# A nanobody against a heme oxygenase-like protein

The starting design is a 126-residue nanobody that sits against the helices of a heme oxygenase-like protein from Mucilaginibacter. All structures and binding effects here come from prediction, not from experiment.

Target sequence: MLAEQLKHDTLESHQALEKILITKIRAIRSTNDYINLLQLFYTYFGGLEKQMSTMLVSDILPDYHDRRKAASLAEDITALGATPAELAATGSLPVLGSVPAALGALYVIEGSTLGGQVISRMIAGQLTLPEQLGLSFFTGYGAETQPMWQKFKNSINGLALTPEEALAMIDAARETFVKFKKWMDSHG

Starting nanobody: EVQLVESGGGLVQAGDSLRLSCTASGRTSSIGAMAWFRQAPGKEREFVSVIRLLIGNTDYADSVRGRFSISADSAKNTVYLQMNSLKPEDTAVYYCAVSGYFLASPLWELEEYAHWGQGTQVTVSS

This is the structural model for those sequences.
């Protein structure tokens, strides 16, 4: 199953990103610290989304328009009184040269909804945010998180990809994790 | 490779307590979460409880919330399940499982766990 292969082949890069992310979250002591975390996600995921916007992802993934977008990060940043920063430059991002590669990056973005539930609880426990402001991105799909993730995996597993296309998807997913870790290391 | 050994099962009466242990060995630095599942006769294996090792976050199935408590001793690579106020419907084989993810995993799903223990029998008589 392709989704299981993605999981296996990205486990190391995924764990490395998670460890850095946990360290940054535990260091959050103010709303401004949290805004900085939101900016890291916004600039990176928004940059990936910008690449995807010129592609026909919805032809392969019919529910793409229902998927969480970087706009919710921009809304969270604005609600906390800051301005969304400039998106990451293409040199800082994986190159998504095909729809399979774009789906590899989307695997990382969609997978982050699973961790977002934990992250939102950690942030809420560390800060007293006004009316739980600024948590919409990490709250994500809320109670629909498991069904949305299962639908995404089913879509991936239903693809008839050549071995080259499957490799491109896996390589893009791995590169997305690796470069996101580098992004956090150099801008945090 | 990770290996898991459960212990602490047995026969008890309703209302009693038991404490299960699961000790991990091998490549333990790759373990992000440890969980307990159980399988009653004629039923599917179901989630009981999980602990995310790095951050200490815990979760429980509704059927055991308030009665069971999961904890970990990272120095011993061991997770514990304290089971209080046991009921006959808690009768099952209890399995320990591990996941490599620290955050981004549906930890209640069987498919997230690649490494499982052999199981330990818990029998609660009325």
């Amino acid at each position: 199953m392709l989704a299981e292969q993605l999981k296996h082949d990205t486990l190391e890069s995924h764990q490395a990103l998670e460890k850095i992310l946990i360290t940054k979250i535990r260091a959050i002591r103010s709303t401004n610290d949290y805004i900085n975390l939101l900016q890291l996600f916004y600039t990176y995921f928004g940059g990936l989304e910008k690449q995807m916007s010129t592609m026909l992802v919805s032809d392969i993934l019919p529910d793409y328009h229902d998927r969480r977008k970087a706009a919710s990060l921009a809304e969270d940043i604005t609600a906390l009184g800051a301005t969304p920063a400039e998106l990451a430059a293409t040199g800082s991002l994986p190159v998504l040269g095909s729809v399979p590669a774009a789906l590899g990056a989307l695997y990382v973005i969609e997978g982050s909804t699973l961790g977002g539930q934990v992250i939102s609880r950690m942030i809420a426990g560390q800060l007293t945010l006004p009316e739980q402001l600024g948590l919409s991105f990490f709250t994500g799909y809320g109670a629909e998180t498991q069904p949305m993730w299962q639908k995404f995996k089913n879509s991936i597993n239903g693809l008839a990809l050549t071995p080259e296309e499957a490799l491109a998807m896996i390589d893009a997913a791995r590169e997305t994790f690796v470069k996101f870790k580098k992004w956090m290391d150099s801008h945090g | 490779e990770v290996q898991l050994v459960e212990s602490g099962g047995g026969l008890v009466q309703a209302g009693d307590s038991l404490r299960l242990s699961c000790t991990a060995s091998g490549r333990t630095s790759s373990i992000g979460a440890m969980a307990w599942f159980r399988q009653a006769p004629g039923k599917e294996r179901e989630f009981v409880s999980v602990i995310r090792l790095l951050i200490g976050n815990t979760d429980y199935a509704d059927s055991v919330r308030g009665r069971f408590s999961i904890s970990a001793d990272s120095a011993k690579n061991t997770v514990y399940l304290q089971m209080n106020s046991l009921k006959p419907e808690d009768t099952a084989v209890y399995y320990c499982a591990v996941s490599g993810y620290f955050l981004a995993s549906p930890l209640w799903e069987l498919e997230e766990y690649a490494h499982w223990g052999q199981g330990t029998q818990v029998t609660v008589s009325s």

Numbering is sequential along each chain, without an antibody scheme. The CDR3 loop makes most of the contacts: its Tyr101 lies against target Lys7, Leu11 and His14, while Phe102 and Leu103 cover target Glu18 and Ile22. CDR2 reaches target Ile22, Arg26, Val118 and Met122. Each design mutates the running best, initially this nanobody, and is compared with it.

## Position 101 in CDR3

Design 1: What does Tyr101 to Ser do?

Result: It is predicted to weaken binding. The tyrosine ring rests on target Lys7, Leu11 and His14, whereas serine only grazes the area. New contacts at binder Pro106 and Trp108 apparently cannot compensate.

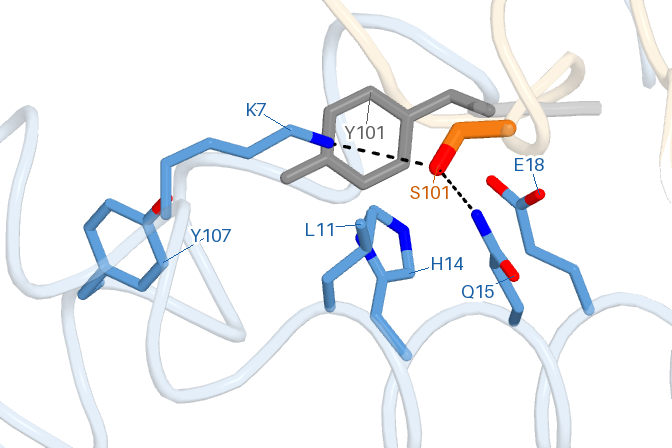
Tyr101 to Ser, with the old side chain gray, the new one orange, and target residues including Lys7, Leu11 and His14 blue. Dashes in these pictures mark polar contacts in a single prediction; some don't hold up in repeat predictions, and the text doesn't count them.

Design 2: How does Tyr101 to Gln fare?

Result: Predicted affinity decreases. Glutamine reaches target Leu11 but loses Lys7 and His14, suggesting that length cannot replace a broad ring.

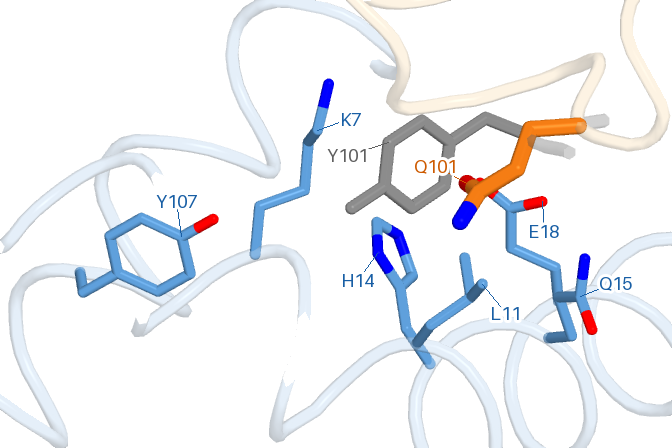
Tyr101 to Gln beside target Lys7, Leu11 and His14.

## CDR2 and its neighboring loops

Design 3: What follows from Asn57 to Ile in CDR2?

Result: It is predicted to strengthen binding and becomes the running best. Asparagine only brushes target Arg121; isoleucine also brushes Val118 and Met122. Arg121 gains a hydrogen bond to the binder's Thr58 backbone and a salt bridge to Asp59, so the nonpolar side chain may help seat the loop.

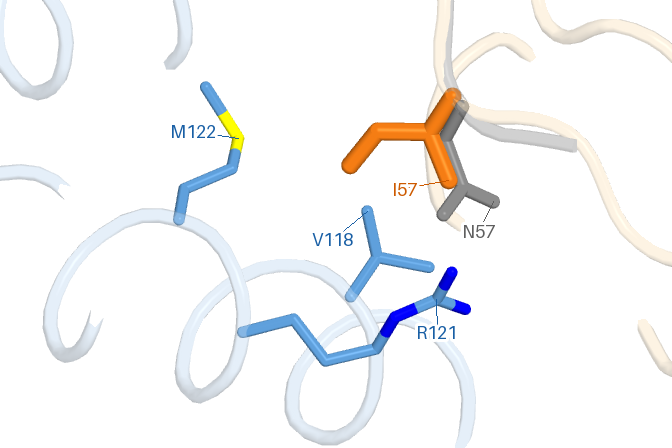
Asn57 to Ile near target Val118, Arg121 and Met122.

Design 4: And Ile57 to Thr?

Result: This is predicted to be harmful. Smaller, more polar threonine holds no steady contact, and both new bonds to target Arg121 disappear.

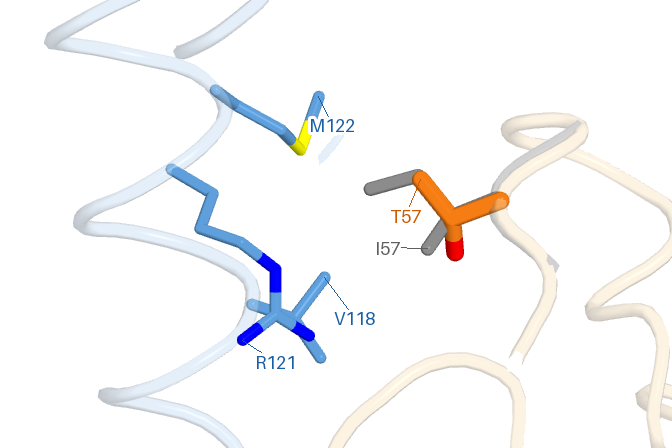
Ile57 to Thr near target Val118, Arg121 and Met122.

Design 5: What about Ile57 to Val, with Phe102 to Ile and Leu103 to Val in CDR3?

Result: Predicted affinity decreases sharply. Position 57 now grazes only target Arg121, 102 loses Lys19, and 103 trades Leu21 and Ile119 for Gly115. Backbone hydrogen bonds to target Gln15 and Arg121 vanish too. Smaller side chains probably fill the surface less well, though no single mutation can be blamed.

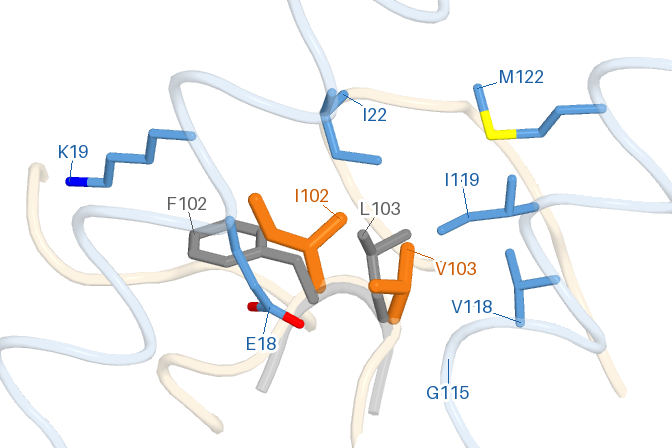
Leu103 to Val and Phe102 to Ile, with target Glu18, Lys19, Ile22 and Ile119.

Design 6: How do Ile55 to Pro, Asp59 to Glu and Ser105 to Asn act together?

Result: They are predicted to destabilize the complex. Proline keeps target Ile22 but loses Met122, and Asn105 gives up a light touch on target Leu114. Glu59 preserves the salt bridge to Arg121, but binder Thr58 loses its hydrogen bond. The individual effects are unresolved.

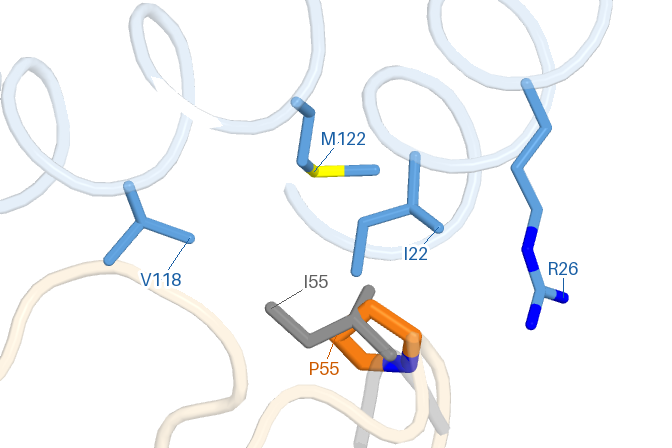
Ile55 to Pro near target Ile22 and Met122.

Design 7: What happens with Ser29 to Thr in CDR1, Arg52 to Glu in CDR2 and Ala104 to Val in CDR3?

Result: The set is predicted to weaken binding greatly, and no reliable placement emerges. Previously, Ser29 grazed target Lys19, Arg52 lay against Val118, and the Ala104 backbone bonded to Glu18. Charge reversal or crowding could be responsible, but neither can be checked.

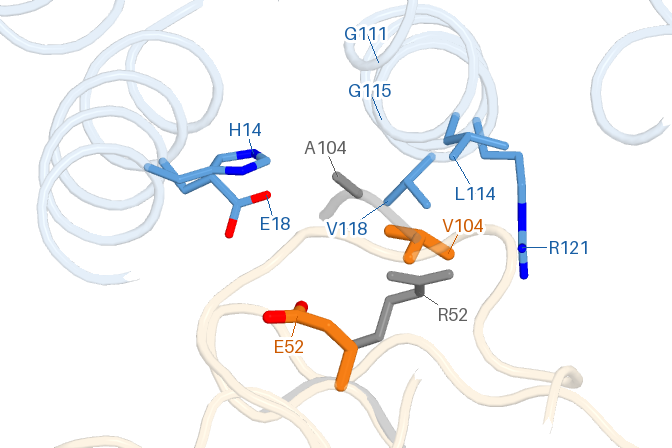
Ala104 to Val and Arg52 to Glu, laid onto the earlier pose near target Glu18 and Val118.

## Around target Leu11, Glu18 and Arg121

Design 8: What does Tyr101 to Glu do?

Result: It is predicted to be very harmful. Glutamate keeps target Lys7 and His14 but loses Leu11. Placing a negative charge near target Glu18 may add to the cost of removing the ring.

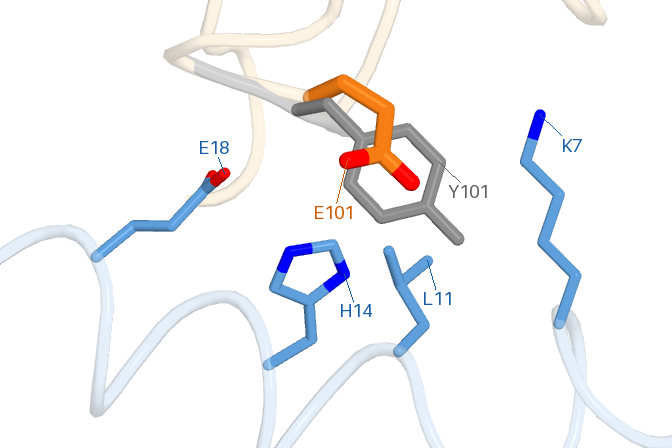
Tyr101 to Glu among target Lys7, Leu11, His14 and Glu18.

Design 9: How does Asp59 to His in CDR2 fare?

Result: Predicted affinity decreases. Mostly uncharged histidine loses the salt bridge to target Arg121, and binder Thr58 loses its bond as well. The arginine appears to favor an acidic partner.

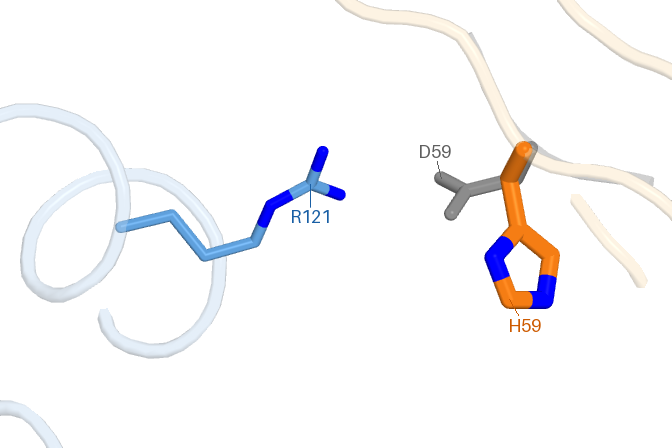
Asp59 to His beside target Arg121.

Design 10: What comes of Leu54 to Ile, Gly100 to Ala and Tyr101 to Ser?

Result: The combination is predicted to weaken binding. Ala100 adds packing against target Leu11 and Gln15, but Ile54 loses Ile22, and Ser101 merely brushes Glu18. Given design 1, the missing ring is a likely contributor.

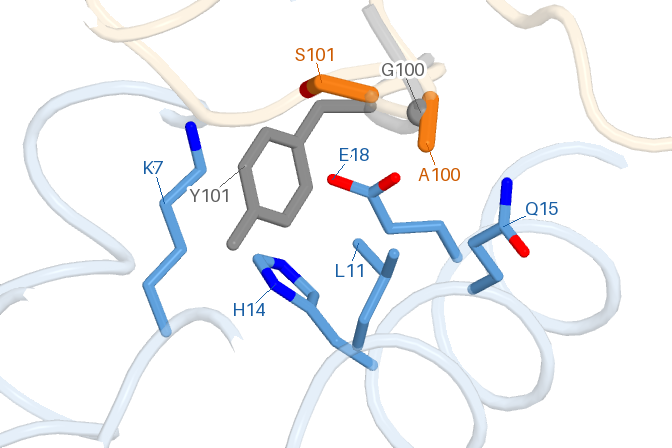
Tyr101 to Ser and Gly100 to Ala near target Leu11, Gln15 and Glu18.

Design 11: And Tyr101 to Ser alone, now alongside Ile57?

Result: It is again predicted to be harmful. Serine abandons target Lys7, Leu11 and His14, so this mutation could by itself explain design 10.

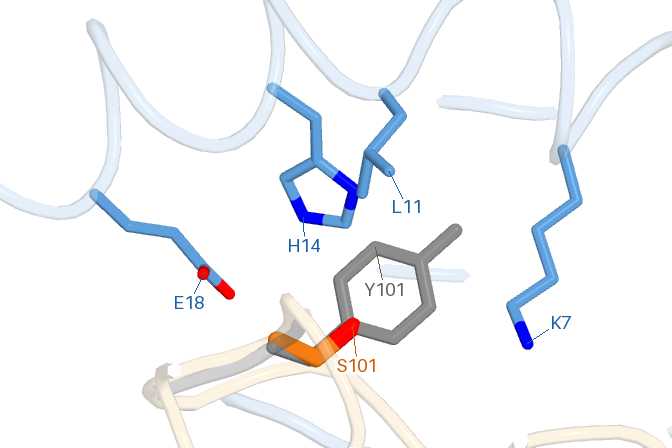
Tyr101 to Ser with target Lys7, Leu11, His14 and Glu18.

Design 12: What about Ile55 to Pro, Phe102 to Pro and Ser105 to Gly?

Result: They are predicted to destabilize the complex severely, leaving its arrangement uncertain. Ile55 and Phe102 previously covered target Ile22, and Ser105 grazed Leu114. Proline lacks a backbone NH, so it could break position 102's hydrogen bond to target Glu18, while glycine may loosen the loop.

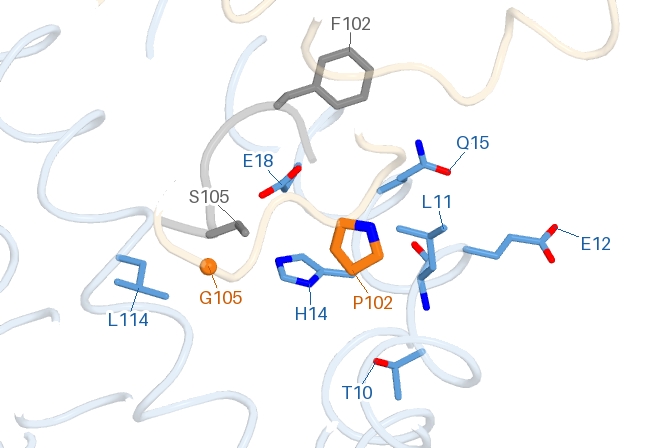
Phe102 to Pro and Ser105 to Gly, laid onto the earlier pose near target Gln15, Glu18 and Leu114.

## Target Leu114 and the edges of the interface

Design 13: What does Pro106 to Leu in CDR3 do?

Result: Predicted affinity increases, making this the running best. Leucine keeps target Leu114 and extends to Gln146, while binder Ser105 gains a hydrogen bond to the Leu114 backbone. Greater reach and backbone freedom seem to outweigh losing the Ala104 bond to target Glu18 and bringing binder Arg52 near the like-charged Arg121.

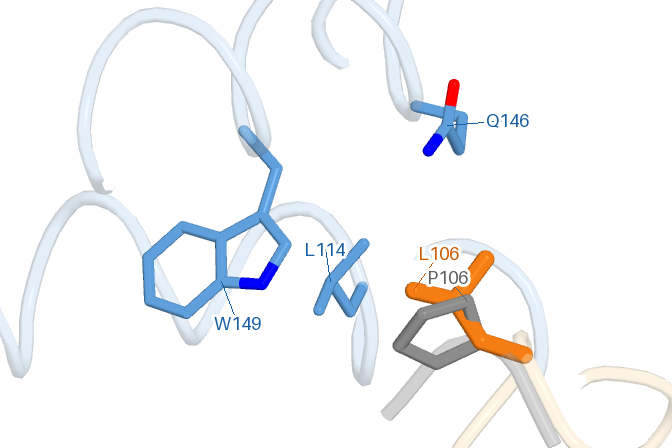
Pro106 to Leu near target Leu114, Gln146 and Trp149.

Design 14: How does Ala104 to Asn fare?

Result: It is predicted to be harmless, with little change, and is not kept. Alanine grazes target Glu18 and Val118; asparagine instead rests on Leu114. Binder Glu111 gains a salt bridge to target Lys153, but Phe102 loses Gln15, so the changes may cancel.

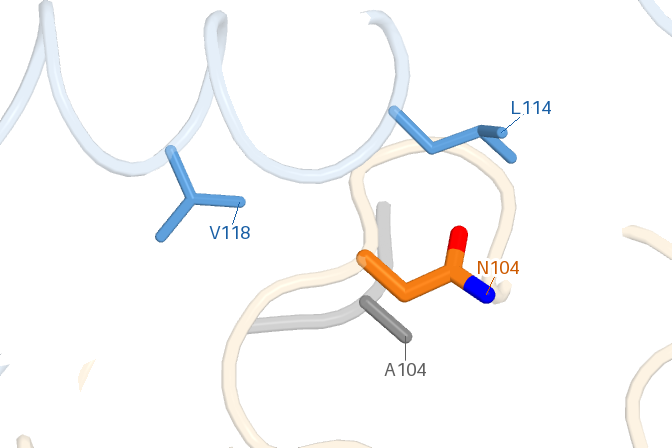
Ala104 to Asn near target Leu114 and Val118.

Design 15: What follows from Leu54 to Phe in CDR2?

Result: It is predicted to weaken binding substantially. Phenylalanine retains target Ile22 and the backbone bond to Arg26, and even adds Lys19. These contacts do not explain the loss.

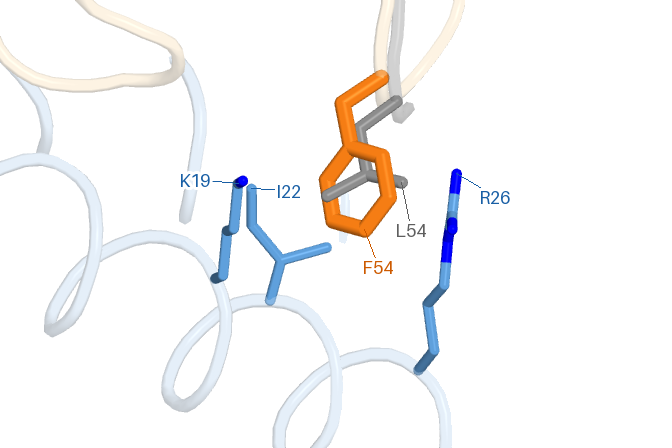
Leu54 to Phe near target Lys19, Ile22 and Arg26.

Design 16: What about Ala33 to Ser in CDR1, with Ala104 to Asn and Ala114 to Asp in CDR3?

Result: Together they are predicted to stabilize the complex and become the running best. Position 33 still makes no steady contact, and Asn104 rests on target Leu114. Binder Asp114, previously out of contact, forms a salt bridge with target Lys7, which loses its bond to the binder's Glu111 backbone. Since Asn104 alone changed little, the new charge pair is a plausible but untested cause.

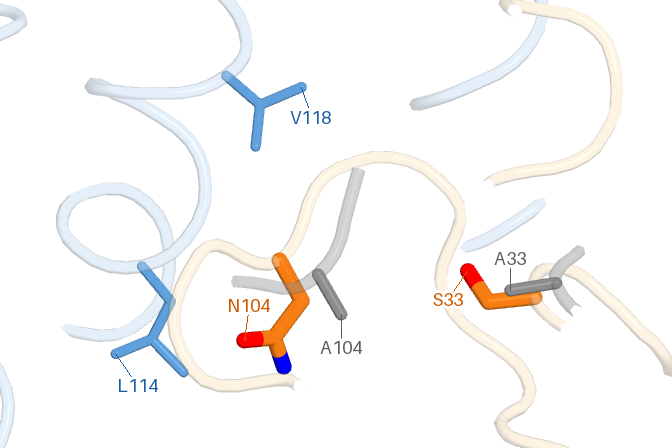
Ala104 to Asn and Ala33 to Ser, with target Leu114 and Val118.

Design 17: How does Ser29 to Ile in CDR1 fare?

Result: Predicted affinity decreases. Serine brushes target Gln15, while isoleucine finds no steady partner. So small a contact change explains little, though an exposed nonpolar group may be unfavorable.

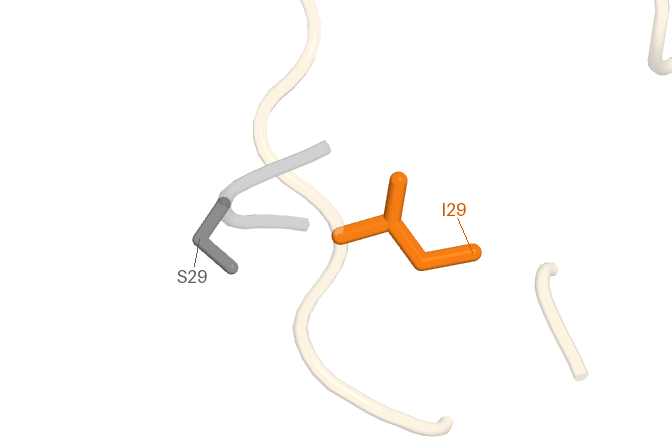
Ser29 to Ile, with no target residue close enough to draw.

Design 18: What does Leu54 to Ile do on its own?

Result: Predicted affinity is essentially unchanged, and the mutation is not kept. Both residues bond to target Arg26 through the backbone, which an equal-sized side chain apparently leaves undisturbed.

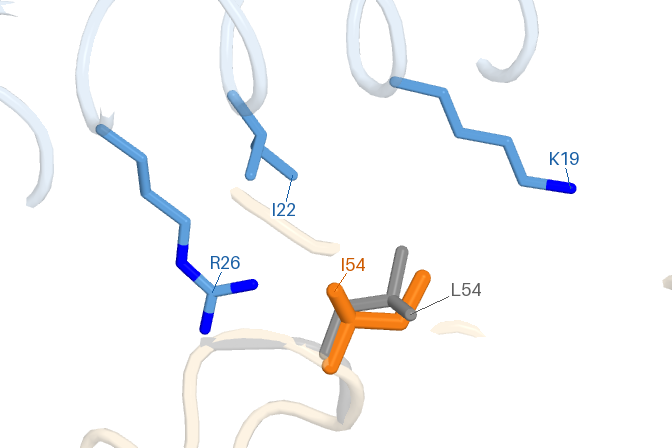
Leu54 to Ile near target Lys19, Ile22 and Arg26.

## What this target wants

The overall best is design 16, predicted to bind far more strongly than the start, with a confidently modelled interface. It carries Ala33 to Ser, Asn57 to Ile, Ala104 to Asn, Pro106 to Leu and Ala114 to Asp.

Final nanobody: EVQLVESGGGLVQAGDSLRLSCTASGRTSSIGSMAWFRQAPGKEREFVSVIRLLIGITDYADSVRGRFSISADSAKNTVYLQMNSLKPEDTAVYYCAVSGYFLNSLLWELEEYDHWGQGTQVTVSS

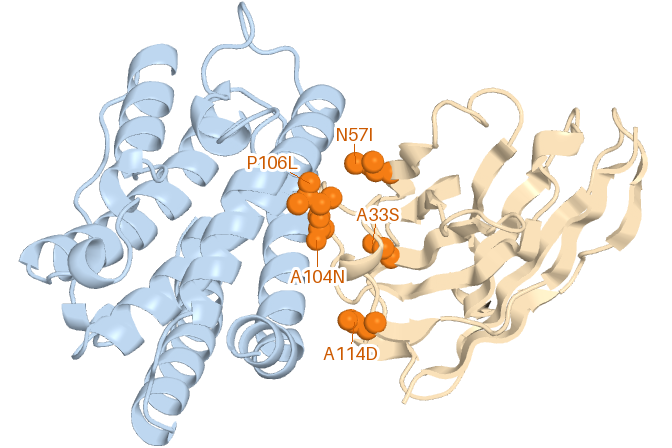
The final complex, with the target pale blue, the binder pale orange and side chains that differ from the start as orange spheres.

The predictions favor a CDR3 core of large side chains: Tyr101 over target Lys7, Leu11 and His14, and Phe102 and Leu103 around Ile22, their backbones bonded to Glu18. Support for the latter two comes only from combined mutations. Nonpolar Ile57 near target Arg121 and Leu106 against target Leu114 each help individually. Acidic partners appear to suit the target's positive charges: Asp59 for Arg121 and probably binder Asp114 for Lys7.

The predictions argue against Ser, Gln or Glu at binder position 101, Thr or Asn at 57, His at 59 and Ile at 29. Position 54 accepts Leu or Ile but not Phe, despite its extra contact. Combinations that shrink the core, introduce proline at 55 or 102, or reverse the charge at 52 are also disfavored.